The starting design was a 116-residue nanobody (VHH) against an endonuclease domain-containing protein from Conexibacter. The target sequence may be just one domain of that protein.

Target: MVRHHELPRPQTNAIVHGREVDAWWPSARLAVELDGWQDHGTRRAFQRDREKANSLAERGVTLLRFTHHDTVDRPAAVAGQISRMLERAASS

Starting nanobody: QVQLVESGGGLVRTGGSLRLSCAASGSISGLSIMKWYRQAPGLQREWIATIFFNGGTSYASSVEGRFTGSRENEETVYLYLNNLEPEDTAVYYCEVIDLLTGRTYWGQGTQVTVSS

This is the structural model for those sequences.
């Protein structure tokens, strides 16, 4: 199915296979997270992020991660990437 | 058509508090970022706060610790202004970035005046 006028709305602050994600589209198996500079720069934070990403990937979840700067400075690019992923899922 | 309406401004004494609100009159997605700006007379508009769709917040150094933003629901955010100083006198604006559509919306502003 191809969507031409409205994209589905996500579930925000969702739990997906025991992991919290910032936005979740169940039918597309797409998750989105915002990275903060405060969550980077520690070894524990990097390990936790890697383990989450691997766990979700093992379960067939696509995880997109954006910085806060991406969402503020390049919102059209963020929206474009999300829409392309949603369209891809709808046509498979 | 989304229109944003800021409200809650007014006259307050130094040290006082106000709660500003920004409400959308149309449909915006829950995947949106709401930002607060202010503009004092004769100065350029200054970013002061951002409220992300996951509930995260970010603040300009000039207001950090005094201002707190929160998201009430998909269509409404608040900005709590505490320990106000005369330098906080400005028109306060809300901007919404809808990350699902890539569209951006602005309100017309609400006046905050802090008397000494």
């Amino acid at each position: 199915m191809v969507r031409h006028h409205e994209l589905p709305r996500p579930q925000t602050n969702a739990i997906v296979h025991g992991r919290e994600v910032d936005a979740w589209w169940p039918s597309a198996r797409l998750a989105v997270e915002l990275d903060g500079w405060q969550d980077h720069g520690t070894r524990r934070a990097f390990q936790r992020d890697r383990e989450k990403a691997n766990s979700l990937a093992e379960r067939g979840v696509t995880l997109l991660r954006f910085t806060h700067h991406d969402t503020v400075d390049r919102p059209a690019a963020v929206a474009g990437q999300i829409s392309r992923m949603l369209e891809r899922a709808a046509s498979s | 058509q989304v229109q944003l309406v800021e409200s809650g401004g007014g006259l307050v004494r130094t040290g006082g508090s106000l709660r500003l609100s920004c409400a959308a009159s149309g449909s915006i997605s829950g995947l949106s970022i709401m930002k607060w700006y202010r503009q004092a007379p004769g100065l350029q508009r200054e970013w002061i706060a951002t409220i992300f769709f996951n509930g995260g917040t970010s603040y300009a150094s000039s207001v950090e610790g005094r201002f707190t933003g929160s998201r009430e629901n998909e269509e409404t955010v608040y900005l709590y202004l505490n320990n106000l100083e005369p330098e906080d006198t400005a028109v306060y604006y809300c901007e919404v970035i809808d990350l699902l559509t890539g569209r951006t919306y602005w309100g017309q502003g609400t006046q905050v005046t802090v008397s000494s």

With each chain numbered sequentially, the nanobody sat as follows. In CDR1, the I28 backbone hydrogen-bonded to target R9, L31 rested on target W25, and I33 on target T71. In CDR2, F52, F53 and N54 covered the target's strand residues D22 and L34 and helix residues H68 and V72. In CDR3, I97, L99 and L100 reached target L7, T71, P75 and V78. All structures and outcomes here came from computer models, and none was checked by experiment.

## Mutant 1: I33V

CDR1's I33 lay against target T71. With valine there, the modelled interface improved, making this the current lead. V33 only grazed target T71 and V72, so added contact cannot explain the gain; the shorter side chain may have let its neighbours settle more comfortably.

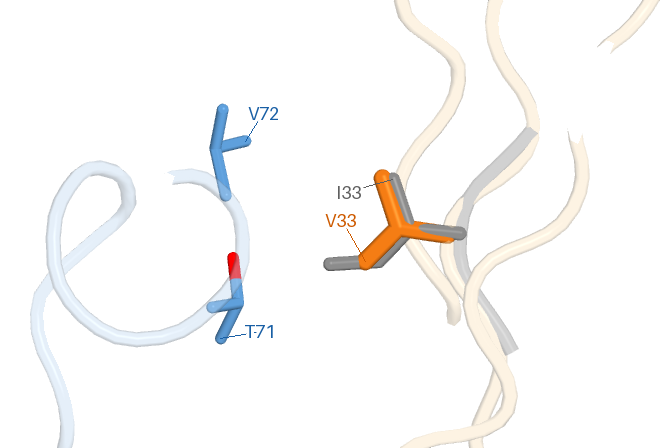
I33V beside target T71 and V72, with the old side chain gray, the new one orange and target residues blue. Dashes in these pictures mark polar contacts in a single prediction; the discussion ignores those that don't recur across predictions.

## Mutant 2: L31M + L99E

L31 in CDR1 touched target P10 and W25, and L99 in CDR3 touched target T71, P75 and V78. Predicted binding was far weaker, and no reliable pose emerged. A charged glutamate on that largely nonpolar patch is the likelier culprit, though the methionine may have contributed.

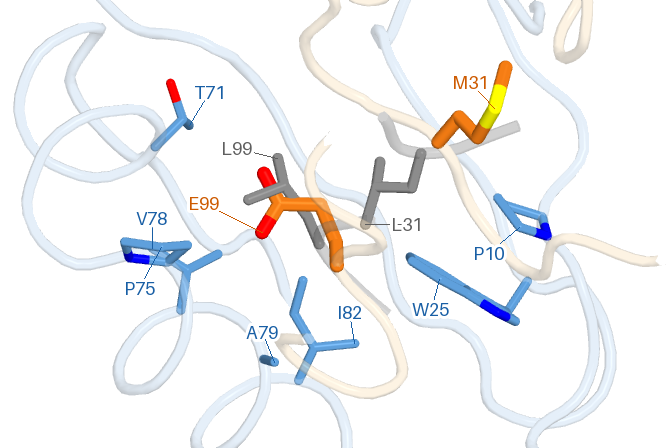
L31M + L99E laid onto the earlier pose, with target P10, W25, T71, P75 and V78.

## Mutant 3: F52W + G102A + T104S

F52 in CDR2 rested on target L34, H68 and V72. In CDR3, G102 skimmed target P75, A76 and A79, while T104 had no stable contact. Predicted binding became stronger, and this mutant took over as the current lead.

W52 kept the phenylalanine's partners and added a hydrogen bond to target T71, presumably through its indole NH. A102 settled against target P75 and A76, S104 made no lasting contact, and L100 left target L7. The tryptophan and alanine both looked useful, but their shares could not be separated.

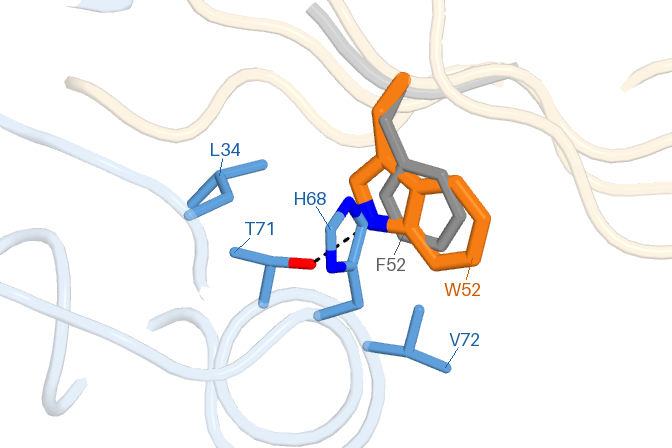
F52W among target L34, H68, T71 and V72.

## Mutant 4: F53Y + S58T

Both sites were in CDR2: F53 lay on target D22 and L34, and S58 had no consistent partner. The modelled interface deteriorated sharply, leaving no trustworthy pose. The added hydroxyl may not fit where the ring sat, although S58T was not ruled out.

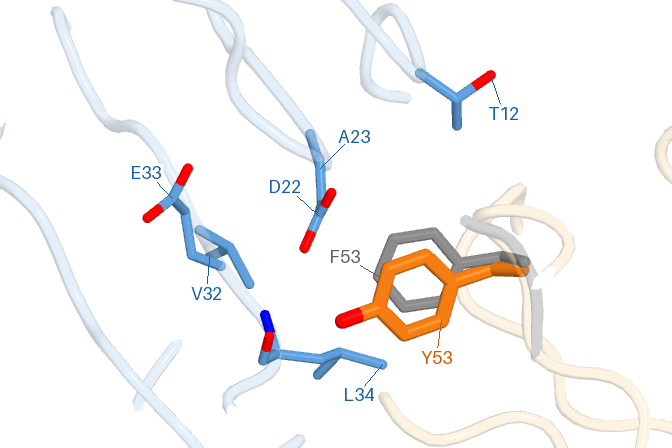
F53Y laid onto the earlier pose, near target T12, D22, A23 and L34.

## Mutant 5: F53L

Here leucine alone replaced the ring that touched target D22 and L34. Predicted binding was weaker. L53 contacted target T12 instead, L31 lost target P10 and W25, and W52 lost target L34. New contacts did not compensate: N54 and L99 reached target L34, and framework E74 hydrogen-bonded to target T12. The flat phenyl ring probably helped seat the surrounding loops.

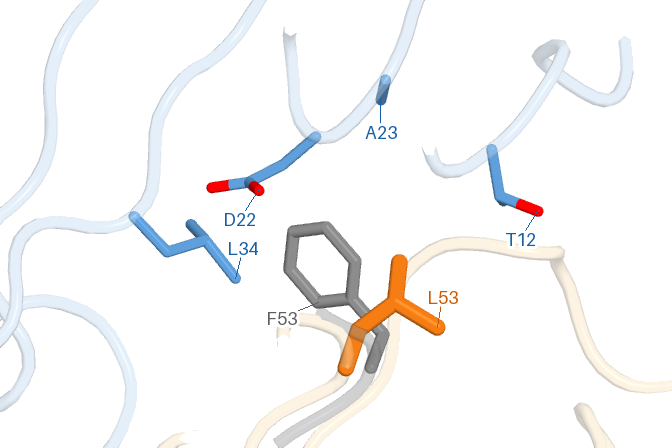
F53L with target T12, D22, A23 and L34.

## Mutant 6: W52I + A102G + R103K

W52 spanned target L34, H68, T71 and V72, A102 met target P75 and A76, and CDR3's R103 had no regular contact. The modelled interface deteriorated badly. I52 retained only target L34, G102 hardly reached the helix, and K103 found no partner, although L100 regained target L7. Since the starting design also had G102, losing the aromatic ring at 52 probably mattered most.

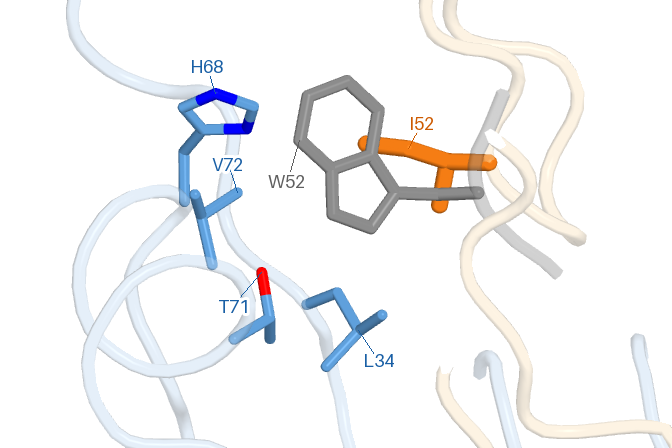
W52I with target L34, H68, T71 and V72.

## Mutant 7: N54F

N54 in CDR2 sat against target D22 and hydrogen-bonded to it. This single mutation made predicted binding much weaker, with no dependable pose. Phenylalanine cannot donate that hydrogen bond, and it probably crowded a carboxylate that needs water or a polar partner.

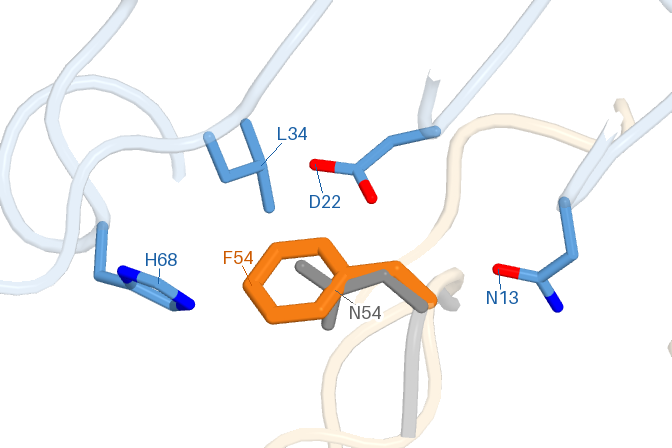
N54F laid onto the earlier pose, near target N13, D22, L34 and H68.

## Mutant 8: S27V

CDR1's S27 formed a hydrogen bond with target R9. Predicted binding stayed about the same, and the current lead was kept. V27 only brushed R9, while L100 picked up target W25. Either the serine's bond was worth little or the new contact offset its loss.

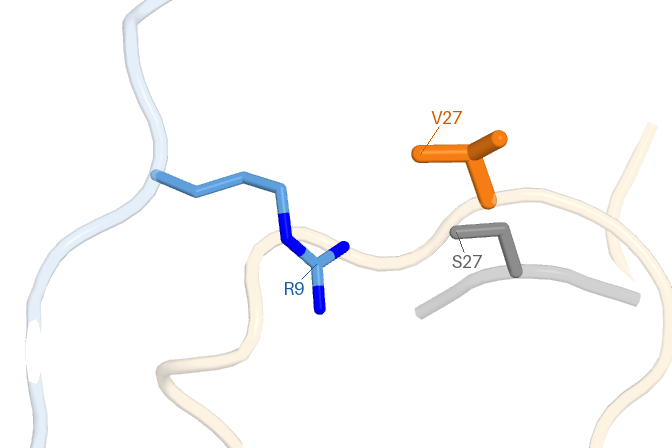
S27V beside target R9.

## Mutant 9: I97K + L99A

In CDR3, I97 touched target P75, and L99 touched target T71 and P75. Much weaker predicted binding followed, and the model could not place the nanobody with confidence. Lysine brought charge to a nonpolar contact and alanine removed most of a hydrophobic side chain; either could have been responsible.

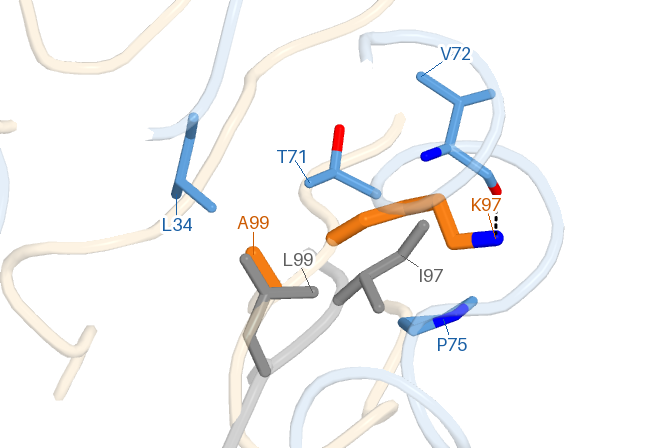
I97K + L99A with target L34, T71, V72 and P75.

## Mutant 10: S27N + L99Y

S27 hydrogen-bonded to target R9, and L99 leaned on target T71 and P75. The modelled interface deteriorated severely, without a credible pose. Because position 27 had tolerated valine, suspicion fell on the tyrosine, which may be too bulky for the leucine's space.

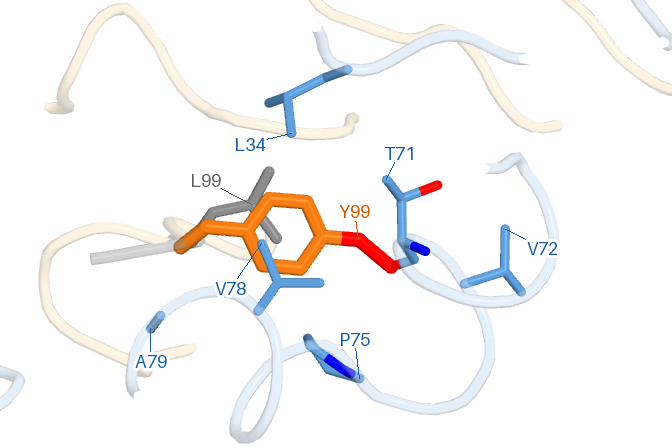
L99Y with target L34, T71, V72, P75, V78 and A79.

## Mutant 11: I28V + V33T + T57A

I28 bonded to target R9 through its backbone, V33 grazed target T71 and V72, and CDR2's T57 just reached target Q38. Predicted binding came out weaker. V28 kept the backbone bond, T33 gained a hydrogen bond to target T71, A57 brushed target W37, and L100 met target W25. These contacts did not explain the decline, but an extra hydrogen bond evidently guaranteed no gain.

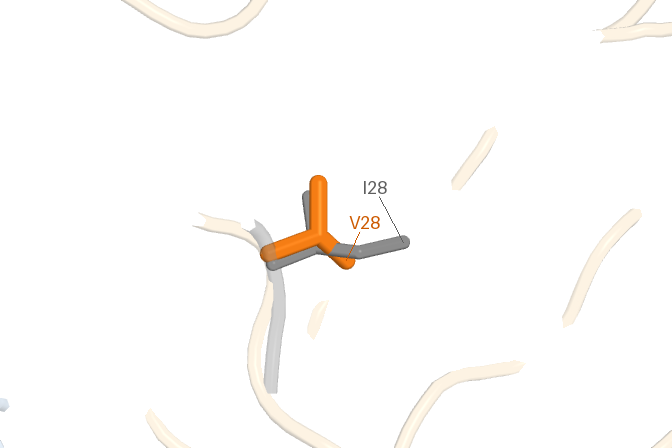
I28V, with no target residue close enough to be drawn.

## Mutant 12: G30H + W52T

G30 in CDR1 lightly touched target R9 and T12, while W52 covered target L34, H68 and V72 and bonded to target T71. Predicted binding was far weaker, and the pose became uncertain. Threonine was probably too small to fill the tryptophan's place, and replacing glycine may also have strained CDR1.

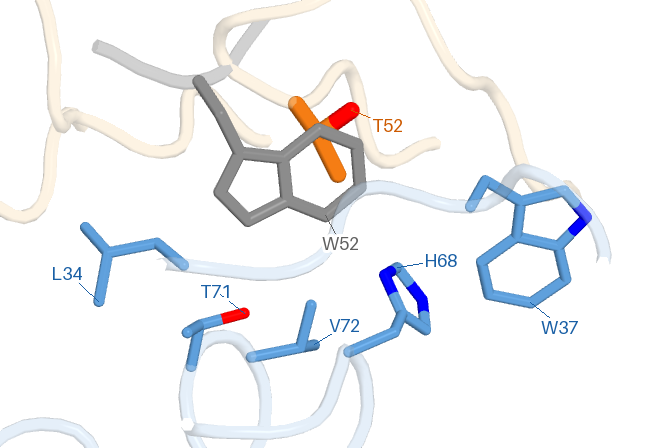
W52T with target L34, W37, H68, T71 and V72.

## Mutant 13: I28R

I28's link to the target was its backbone hydrogen bond with R9. The modelled interface was essentially unchanged in quality, so the current lead stayed. R28 preserved the bond, and L100 touched target L7. A main-chain contact can survive a very different side chain, which likely explains the tolerance.

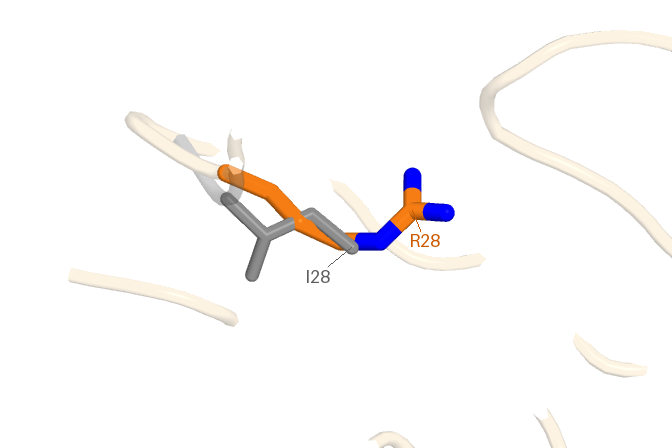
I28R, with no target residue near enough to appear.

## Mutant 14: G30S + N54Y

G30 skimmed target R9 and T12, and N54 was hydrogen-bonded to target D22. The modelled interface deteriorated greatly and no convincing pose remained. This echoed N54F, suggesting that an aromatic ring suits position 54 poorly even with a hydroxyl. The effect of G30S stayed unresolved.

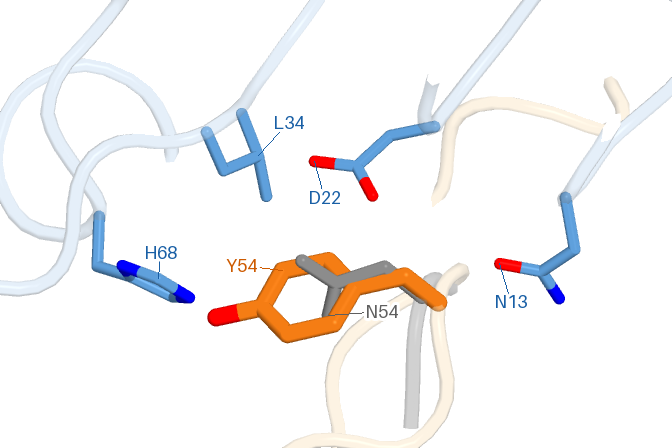
N54Y laid onto the earlier pose, near target N13, D22, L34 and H68.

## Mutant 15: S29A + F53H + A102L

CDR1's S29 had only slight contact with target R9, F53 rested on target D22 and L34, and A102 on target P75 and A76. Predicted binding was much weaker, with no reliable placement. Histidine is more polar than phenylalanine and leucine is bulkier than alanine, but the combination left the cause open.

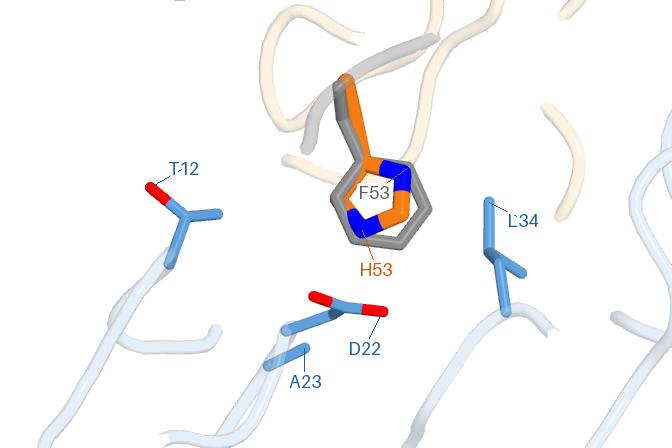
F53H laid onto the earlier pose, near target T12, D22, A23 and L34.

## Mutant 16: I28R + F53Y + N54R

I28 bonded to target R9 by its backbone, F53 touched target D22 and L34, and N54 bonded to D22. The modelled interface deteriorated drastically, and no pose could be trusted. I28R had been neutral alone, which pointed to the CDR2 mutations. Arginine might in principle pair with target D22, but its length may be awkward here, and F53Y was already suspect.

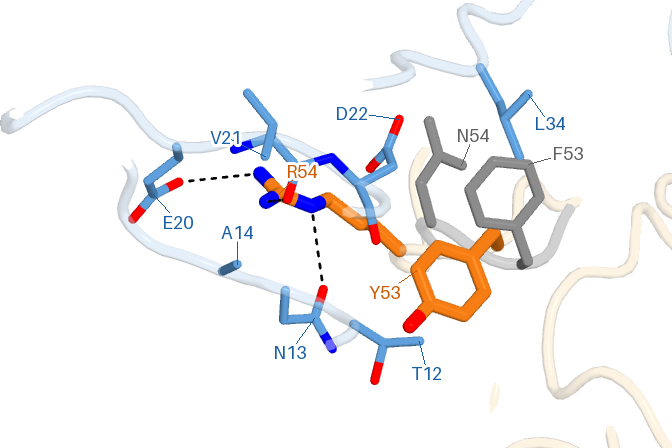
F53Y + N54R with target T12, N13, D22 and L34.

## Mutant 17: A102L

A102 sat against target P75 and A76. Leucine alone made predicted binding far weaker and left the pose in doubt. The gap beside this helix apparently accepts a methyl group but not a branched chain. This mutation could also have been enough to account for mutant 15.

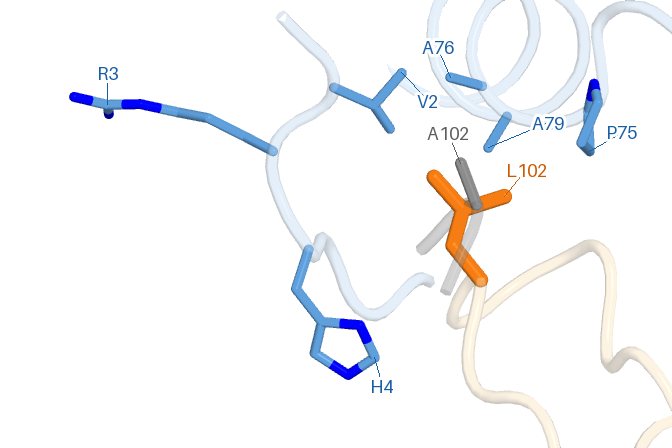
A102L with target V2, R3, H4, P75, A76 and A79.

## Mutant 18: W52Y

W52 contacted target L34, H68 and V72 and hydrogen-bonded to target T71. With tyrosine, the modelled interface deteriorated. Y52 kept L34 and H68 but lost V72 and the hydrogen bond, while N54 gained target L34 and L100 gained target L7 and W25. Tryptophan's broader ring and differently placed donor seemed the better match.

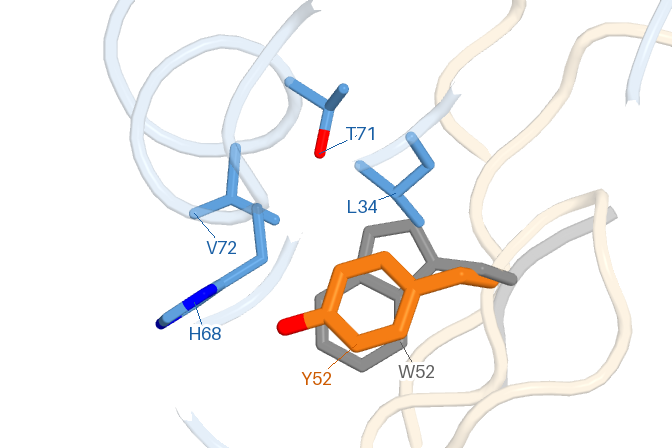
W52Y among target L34, H68, T71 and V72.

## Mutant 19: S29I + I97L

S29 grazed target R9, and I97 lay on target P75. Predicted binding was stronger, and this became the current lead. I29 had no stable target contact, and L97 stayed on P75. Elsewhere, D98 formed a salt bridge with target R9, E74 hydrogen-bonded to target T12, and N54 touched target L34, while I28 lost its backbone bond to R9. The benefit may have come indirectly from shifted loops, and neither mutation could be credited alone.

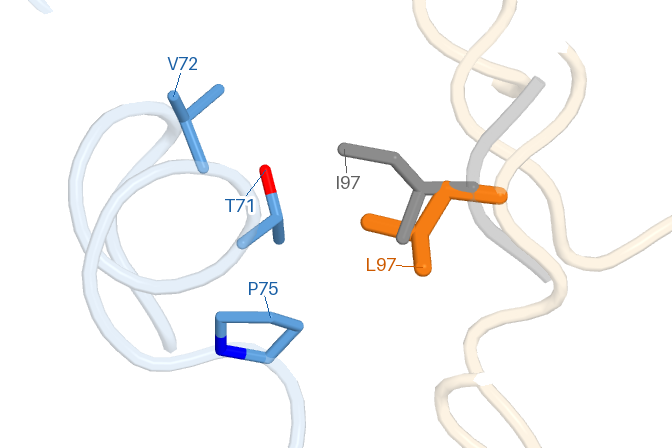
I97L with target T71, V72 and P75.

## What the predictions favored

The best design was mutant 19, carrying S29I + I33V + F52W + I97L + A102 in place of G102 + T104S. Its predicted binding was far stronger than the starting design's, though confidence in the modelled interface was only moderate.

Final nanobody: QVQLVESGGGLVRTGGSLRLSCAASGSIIGLSVMKWYRQAPGLQREWIATIWFNGGTSYASSVEGRFTGSRENEETVYLYLNNLEPEDTAVYYCEVLDLLTARSYWGQGTQVTVSS

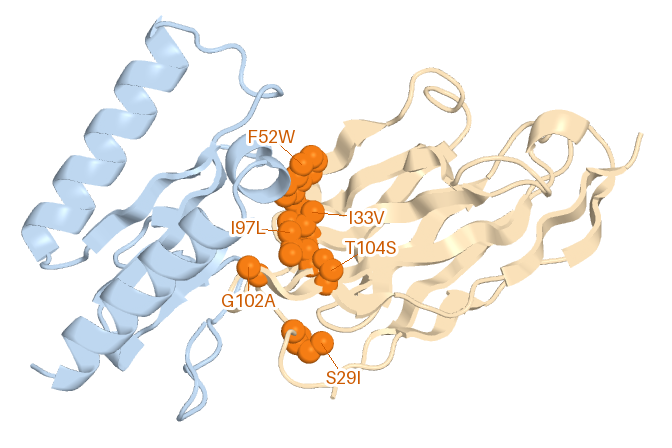
The final complex, with the target pale blue, the nanobody pale orange and side chains that differ from the start as orange spheres.

The predictions favored a closely fitted CDR2: tryptophan at 52 to cover target L34, W37, H68 and V72 and bond to T71, phenylalanine at 53 against target D22 and L34, and a compact hydrogen-bond donor, asparagine, at 54 for D22. Along the target's helices, they favored valine at 33, leucine at 97 and 99, and alanine at 102, though the evidence for 97 and 99 came only from combined mutations. Around these, L31 rested on target P10 and W25, D98 paired with target R9, and L100 touched target L7 and R9 and made a backbone hydrogen bond with target S83. Positions 27 and 28 tolerated some change.

The clearest things to avoid in the models were smaller residues at 52, leucine at 53 or 102, and aromatic rings at 54. Polar rings at 53, charge at 97 or 99, and a much smaller or larger side chain at 99 also looked unfavorable, with less certainty because other mutations accompanied them.